# Designing a minibinder against a Paenibacillus spore coat protein

Target, a spore coat protein from Paenibacillus: MTSNQQLQPLTSKELDYIVDCISNETMLAKHCAATAAASQNPAIQQALLGFVKRHEQHLDMLVNSLQTHSSVAPNQPQ

Starting binder: SLATDIIEILEDYDRILDKYIKAFHGADPKSQKILLTKIKRLAWNNIEEIIVIAALDSGDDDDDEQAKEKKELPKDYIKRLDPDFDFDDDDDD

Structure prediction before any mutation:
């Protein structure tokens, strides 16, 4: 099936970048949620809560990609 | 207010970040490697913007000058980070 021909192994450096991106999205979600909870401005609260949901979606996509690249093709995991 | 202005800018940055992550998810590994660098840098920029919003929204005015200096438009930042980024529908450039 052609769906897997694009899953060539990433290097350890690229996998680390995915982990860094996951960490950044986690921090984005946490800061957005904390700032929304502390805010006295409803427009800021509403926008930041929307960002939380989007960053959670990004986390799902990044974690799935990390698992796919590290689990499916462990040819050069170092 | 300055905080709400930065929120609007962050929303544009977040939309661009969303585009990069969605492109990464469906891309071939070569494109994924390029996109990861852009995603990492943009996500870090967005974290810094949220920290500024939190400081401005809390009413602590001791760092307002630094917040104003970091008020770069997302399109200009993306042009420095990725000059070939296509975020215009018509691409009039």

All structures and outcomes here were predicted by computer, and none was checked by experiment.

## Along the binder's first two helices

Trial 1 changed binder arginine 15 to phenylalanine, phenylalanine 24 to tryptophan and leucine 36 to phenylalanine. Arg15 had grazed target Arg54, Phe24 lay against target Ile18, Leu62 and Ser65, and Leu36 against target Tyr17 and Ile18. The variant scored far below the incumbent, the best design so far, and could not be placed reliably. Larger rings may have crowded the interface.

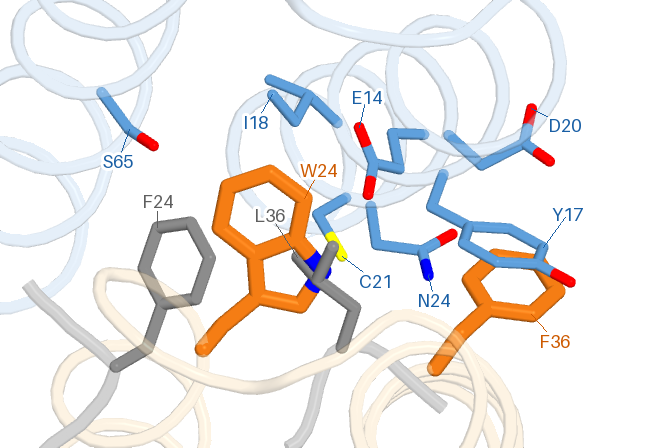
Leucine 36 to phenylalanine and phenylalanine 24 to tryptophan near target Tyr17, Ile18 and Ser65, with old side chains gray, new ones orange and target residues blue. Each close-up shows one of several predicted models, with close polar atoms joined by dashes; the text goes by what most predictions agree on, which may be fewer bonds.

Trial 2 changed binder isoleucine 53 to leucine, where the original only brushed target Thr35 and Ile44. The modelled interface deteriorated, leaving no dependable pose. Such slight contacts did not explain the loss.

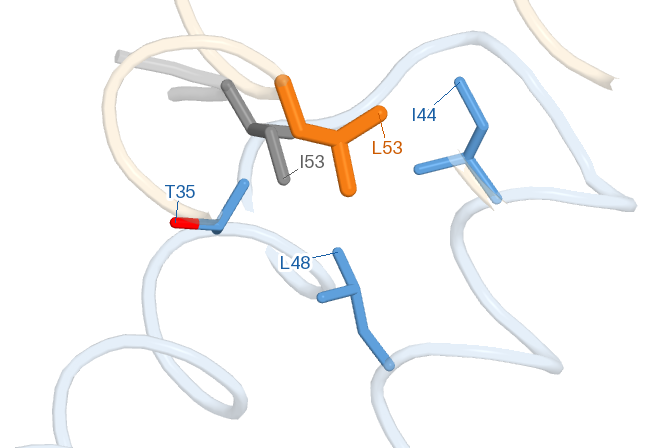
Isoleucine 53 to leucine beside target Thr35, Ile44 and Leu48.

Trial 3 combined binder glutamate 11 to leucine, histidine 25 to phenylalanine and lysine 33 to asparagine. The originals touched, respectively, target Phe51, Met61, and Leu10 with Glu14. This design scored far below the incumbent. Its placement was uncertain, and no single replacement could be blamed.

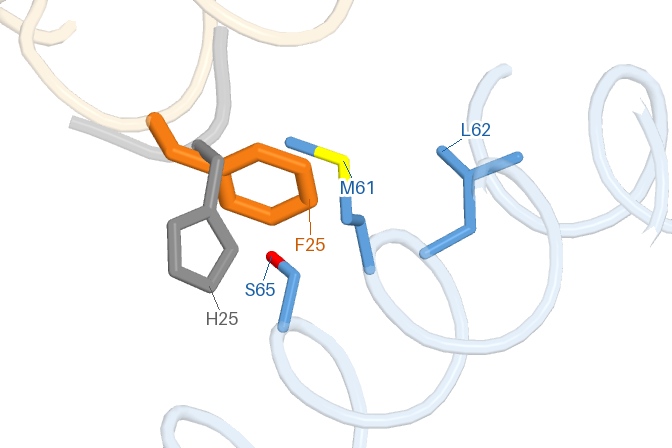
Histidine 25 to phenylalanine near target Met61, Leu62 and Ser65.

Trial 4 changed binder proline 29 to glutamate, at a second-helix position that skimmed target Gln8 and Leu10. It scored below the incumbent, without a trustworthy pose or an evident cause.

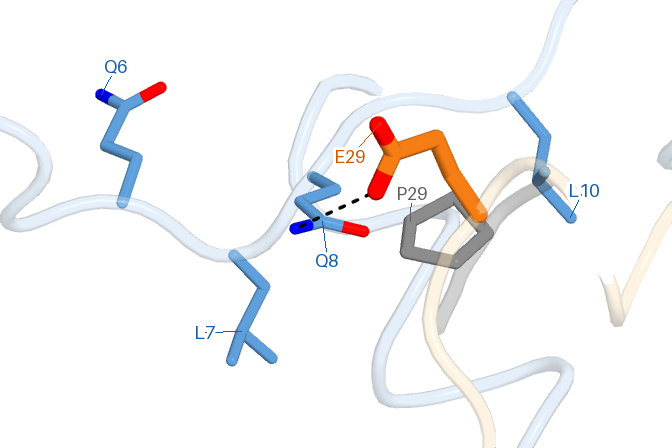
Proline 29 to glutamate near target Gln8 and Leu10.

## Around target His31 and Cys32

Trial 5 changed binder glutamate 11 to lysine, leucine 36 to glycine and isoleucine 50 to tyrosine. Glu11 had rested on target Phe51, Leu36 on target Tyr17 and Ile18, and Ile50 on target His31 and Cys32. The modelled interface deteriorated sharply, and no convincing arrangement emerged. Glycine may have weakened the helix, or tyrosine may have been too bulky.

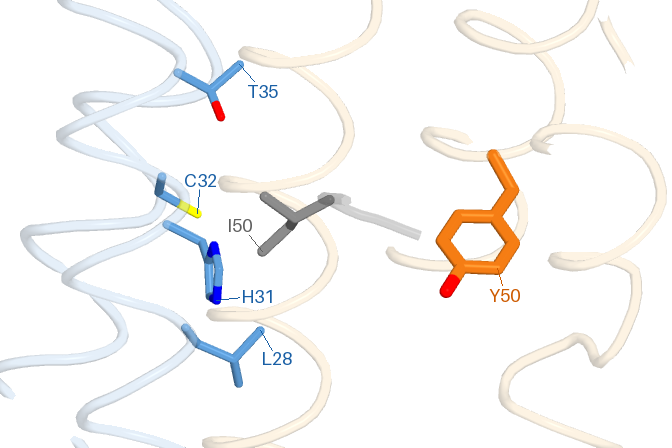
Isoleucine 50 to tyrosine, laid onto the earlier design's pose, near target His31 and Cys32.

Trial 6 took binder asparagine 45 to isoleucine, isoleucine 50 to leucine and aspartate 84 to glutamate. Only Ile50 had steady target partners, His31 and Cys32. The result scored below the incumbent and lacked a reliable pose, so the starting design remained in place.

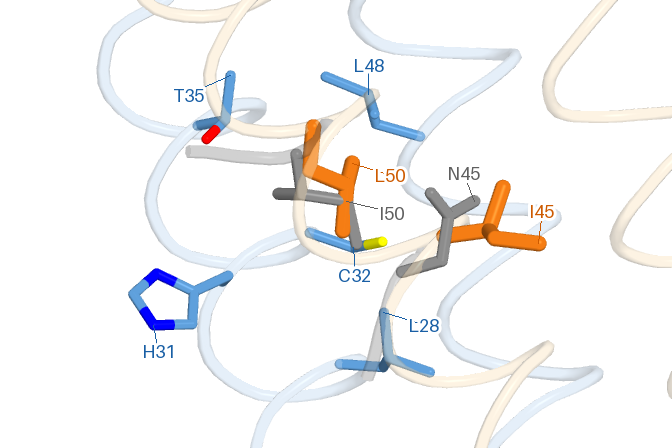
Isoleucine 50 to leucine and asparagine 45 to isoleucine, shown with target Leu28, His31 and Cys32.

## Around target Asp20, Arg54 and Met61

Trial 7 changed binder aspartate 18 to glutamate, histidine 25 to valine and leucine 36 to lysine. Asp18 had touched target Arg54 and hydrogen-bonded to target His58, His25 touched target Met61, and Leu36 met target Tyr17 and Ile18. The modelled interface improved, and this became the incumbent.

The pose shifted. Glu18 lay against target His58 and Met61, while Val25 reached target Met61, Leu62 and Ser65. Lys36 kept the contact with target Tyr17 and formed a salt bridge to target Asp20. Lysine plausibly suited this spot because its hydrocarbon stem can cover a ring while its tip pairs with an acid, though the gain belonged to the whole set. Meanwhile, binder Asp14 lost its contact with target Phe51 and its salt bridge to target Arg54.

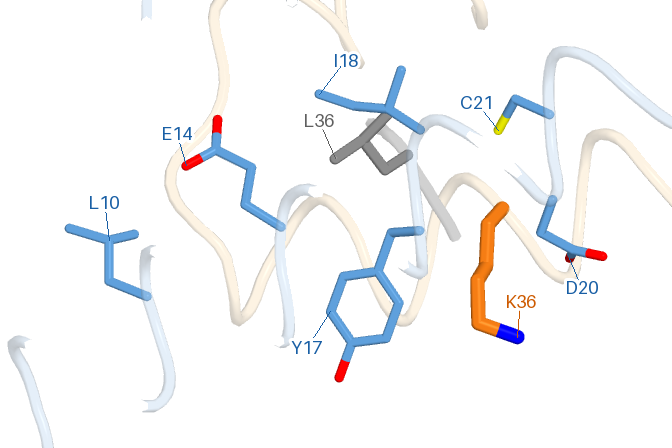
Leucine 36 to lysine beside target Tyr17, Ile18 and Asp20.

Trial 8 changed binder aspartate 14 to valine, removing a first-helix hydrogen bond to target His55. The variant scored above the incumbent and replaced it. Val14 nestled against target Phe51 and Arg54. With the salt bridge already gone, a small hydrophobic group probably suited the aromatic ring and arginine's stem better than a carboxylate, which is costly to strip of water.

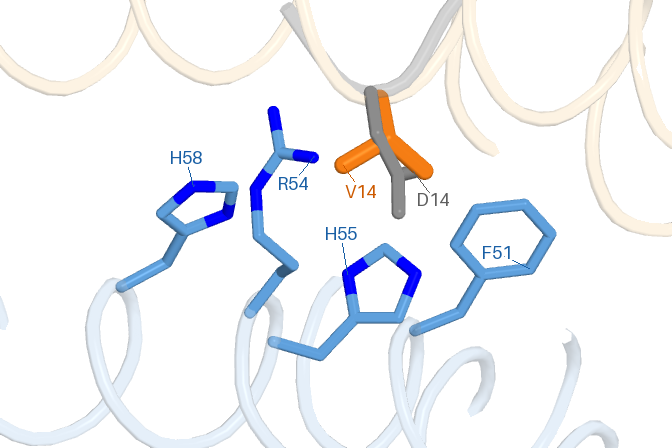
Aspartate 14 to valine among target Phe51, Arg54 and His55.

## Around target Ser39 and Leu28

Trial 9 combined binder valine 25 to isoleucine, tryptophan 44 to phenylalanine and aspartate 57 to glutamate. Val25 had touched target Met61 and Leu62, and Trp44 target Met27, while Asp57 hydrogen-bonded to target Ser39 and touched target Ile44. The design scored level with the incumbent and was not kept. Each replacement retained those partners, probably because it preserved the original's chemistry.

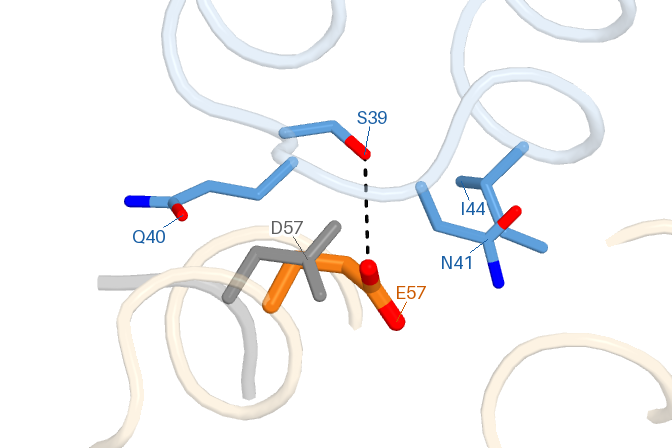
Aspartate 57 to glutamate near target Ser39 and Ile44.

Trial 10 changed binder glutamate 11 to tryptophan, glutamate 18 to histidine and alanine 43 to tyrosine. Glu11 had lain on target Phe51, Glu18 paired with target Arg54 and touched target His58, and Ala43 faced target Asn24 and Leu28. The modelled interface deteriorated badly, with no credible pose. Losing the salt bridge or forcing a ring into alanine's space could have contributed.

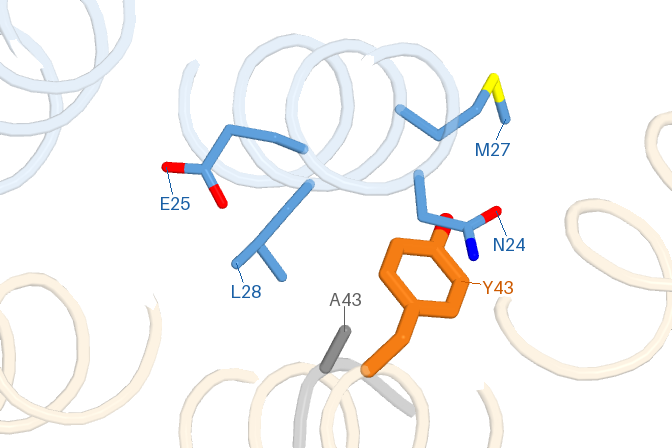
Alanine 43 to tyrosine facing target Asn24 and Leu28.

Trial 11 tried binder isoleucine 50 to leucine alone, where isoleucine now touched target His31, Cys32 and Thr35. The modelled interface held about steady, and the incumbent stayed. Leu50 retained target His31 and Cys32, suggesting that either aliphatic shape fitted here. Trial 6's loss may therefore have come from its other replacements or its earlier background.

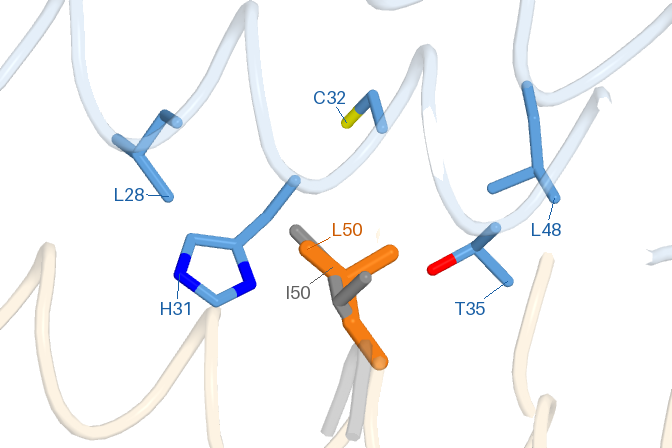
Isoleucine 50 to leucine beside target His31, Cys32 and Thr35.

## From target Thr11 to Leu48

Trial 12 changed binder proline 29 to glutamate, asparagine 46 to glutamate and isoleucine 53 to leucine, all in the second helix. Pro29 had touched target Glu14, Asn46 touched target Leu28, and Ile53 grazed target Thr35, Ile44 and Leu48. This set scored above the incumbent and was carried forward.

Glu29 hydrogen-bonded to target Thr11 and touched target Lys13 and Glu14, despite sharing the latter's charge. Glu46 kept target Leu28 and added a hydrogen bond to target His55, while Leu53 settled against target Ile44 and Leu48. The replacements at 29 and 53 had each scored lower alone in the starting design, so the shifted pose or the accompanying Glu46 may have made the difference.

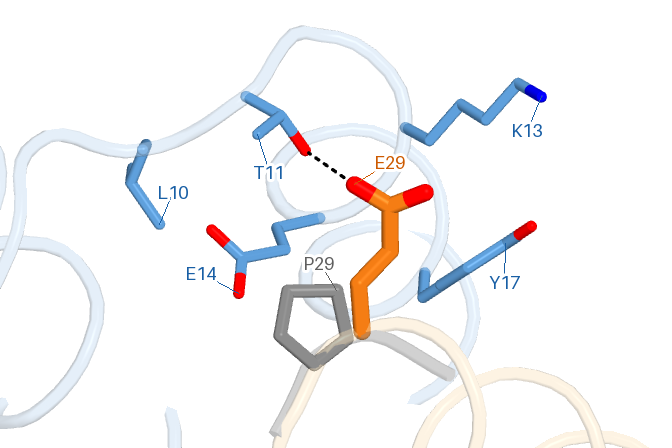
Proline 29 to glutamate near target Thr11, Lys13 and Glu14.

## Around target Asn24, Glu25 and His58

Trial 13 took binder leucine 17 to alanine, lysine 40 to tyrosine and isoleucine 50 to glutamine. Leu17 had brushed target Glu25, Leu28, His55 and His58. Lys40 paired with target Asp20 and touched target Asn24, and Ile50 met target Thr35. The variant fell far below the incumbent, its placement unresolved. Lost hydrophobic bulk at 17 and 50, or crowding at 40, might have been responsible.

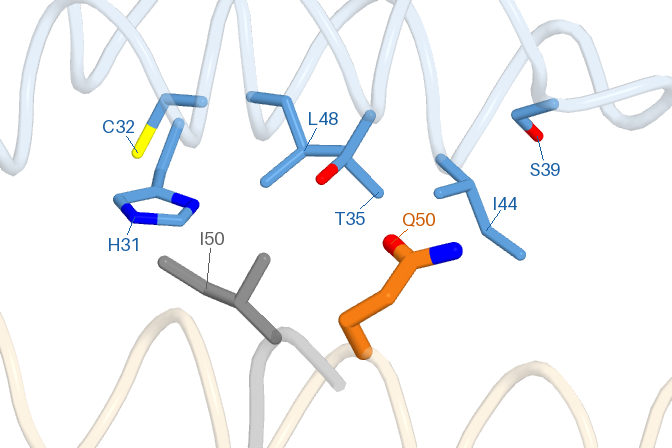
Isoleucine 50 to glutamine near target His31, Cys32 and Thr35.

Trial 14 changed binder threonine 4 to alanine, isoleucine 21 to threonine and isoleucine 47 to valine. Thr4 had no steady partner, Ile21 touched target Glu25, His58, Met61 and Leu62, and Ile47 touched target Leu28 and His31. The modelled interface was essentially unchanged in quality, so the incumbent stood. Ala4 stayed clear of the target, Thr21 kept target Met61 and Leu62, and Val47 met target Met27. Modest trimming appeared tolerable.

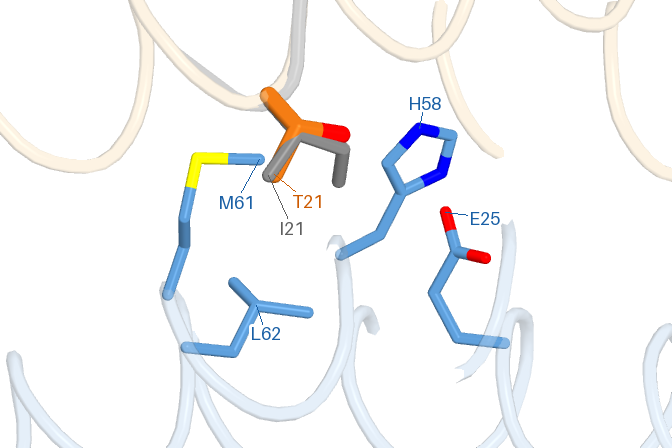
Isoleucine 21 to threonine among target Glu25, His58, Met61 and Leu62.

Trial 15 changed binder lysine 40 to leucine, giving up a side chain that paired with target Asp20 and touched target Asn24. It scored on a par with the incumbent and was not adopted. Leu40 still touched target Asn24. The salt bridge seemed dispensable, perhaps because binder Lys36 could serve the same acid.

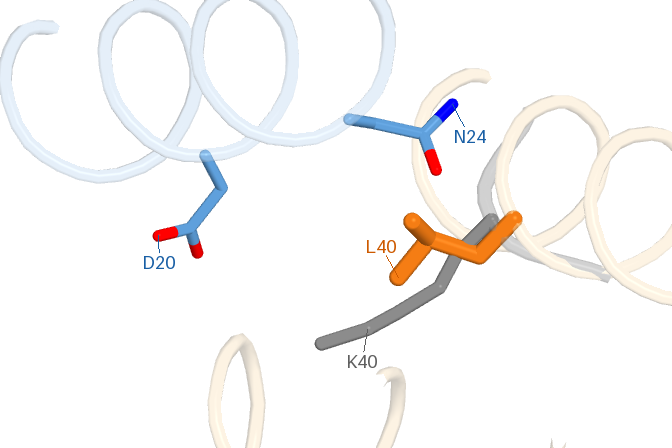
Lysine 40 to leucine beside target Asp20 and Asn24.

Trial 16 combined binder glutamate 18 to aspartate, glutamate 29 to alanine and tyrosine 77 to alanine. Glu18 had engaged target Arg54 and His58, Glu29 target Thr11, Lys13 and Glu14, and fourth-helix Tyr77 target His31. The design scored about even with the incumbent, which was retained. Asp18 hydrogen-bonded to target His58, Ala29 touched target Glu14, and Ala77 hardly reached target His31. The new hydrogen bond and relief of charge repulsion may have offset the lost contacts.

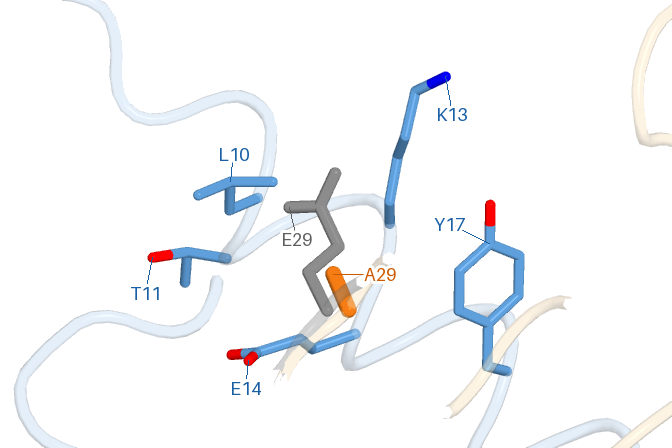
Glutamate 29 to alanine near target Thr11, Lys13 and Glu14.

## The whole interface

The best design came from trial 12 and scored far above the start, with a confidently predicted interface. It carried the replacements Val14, Glu18, Val25, Glu29, Lys36, Glu46 and Leu53.

Final binder: SLATDIIEILEDYVRILEKYIKAFVGADEKSQKILKTKIKRLAWNEIEEIIVLAALDSGDDDDDEQAKEKKELPKDYIKRLDPDFDFDDDDDD

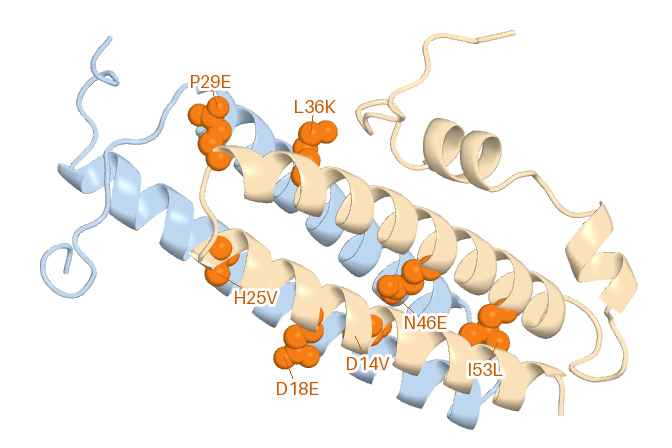
The final complex, with the target pale blue, the binder pale orange and side chains that differ from the start as orange spheres.

The predictions favored compact hydrophobic side chains on the binder's first two helices. The clearest case was valine at 14 against target Phe51 and Arg54. Valine or isoleucine at 25 suited target Met61 and Leu62, isoleucine or leucine at 50 suited the surface around target Thr35, and Leu53 met target Ile44 and Leu48 in the final background. Binder Ile7 against target Ile44 and Ala47, and Phe24 against target Tyr17, Ile18 and Leu62, also supported the modelled interface.

For polar partners, the predictions favored lysine at binder position 36 for target Asp20, an acid at 18 near target Arg54 and His58, glutamate at 46 for target His55, and an acid at 57 for target Ser39. These preferences came from combined replacements, while positions 21, 29, 40 and 47 tolerated alternatives.

The predictions disfavored sets that put larger rings at binder positions 24, 25, 36, 43 or 50, replaced Glu11, or made position 50 polar, although none of those changes was isolated.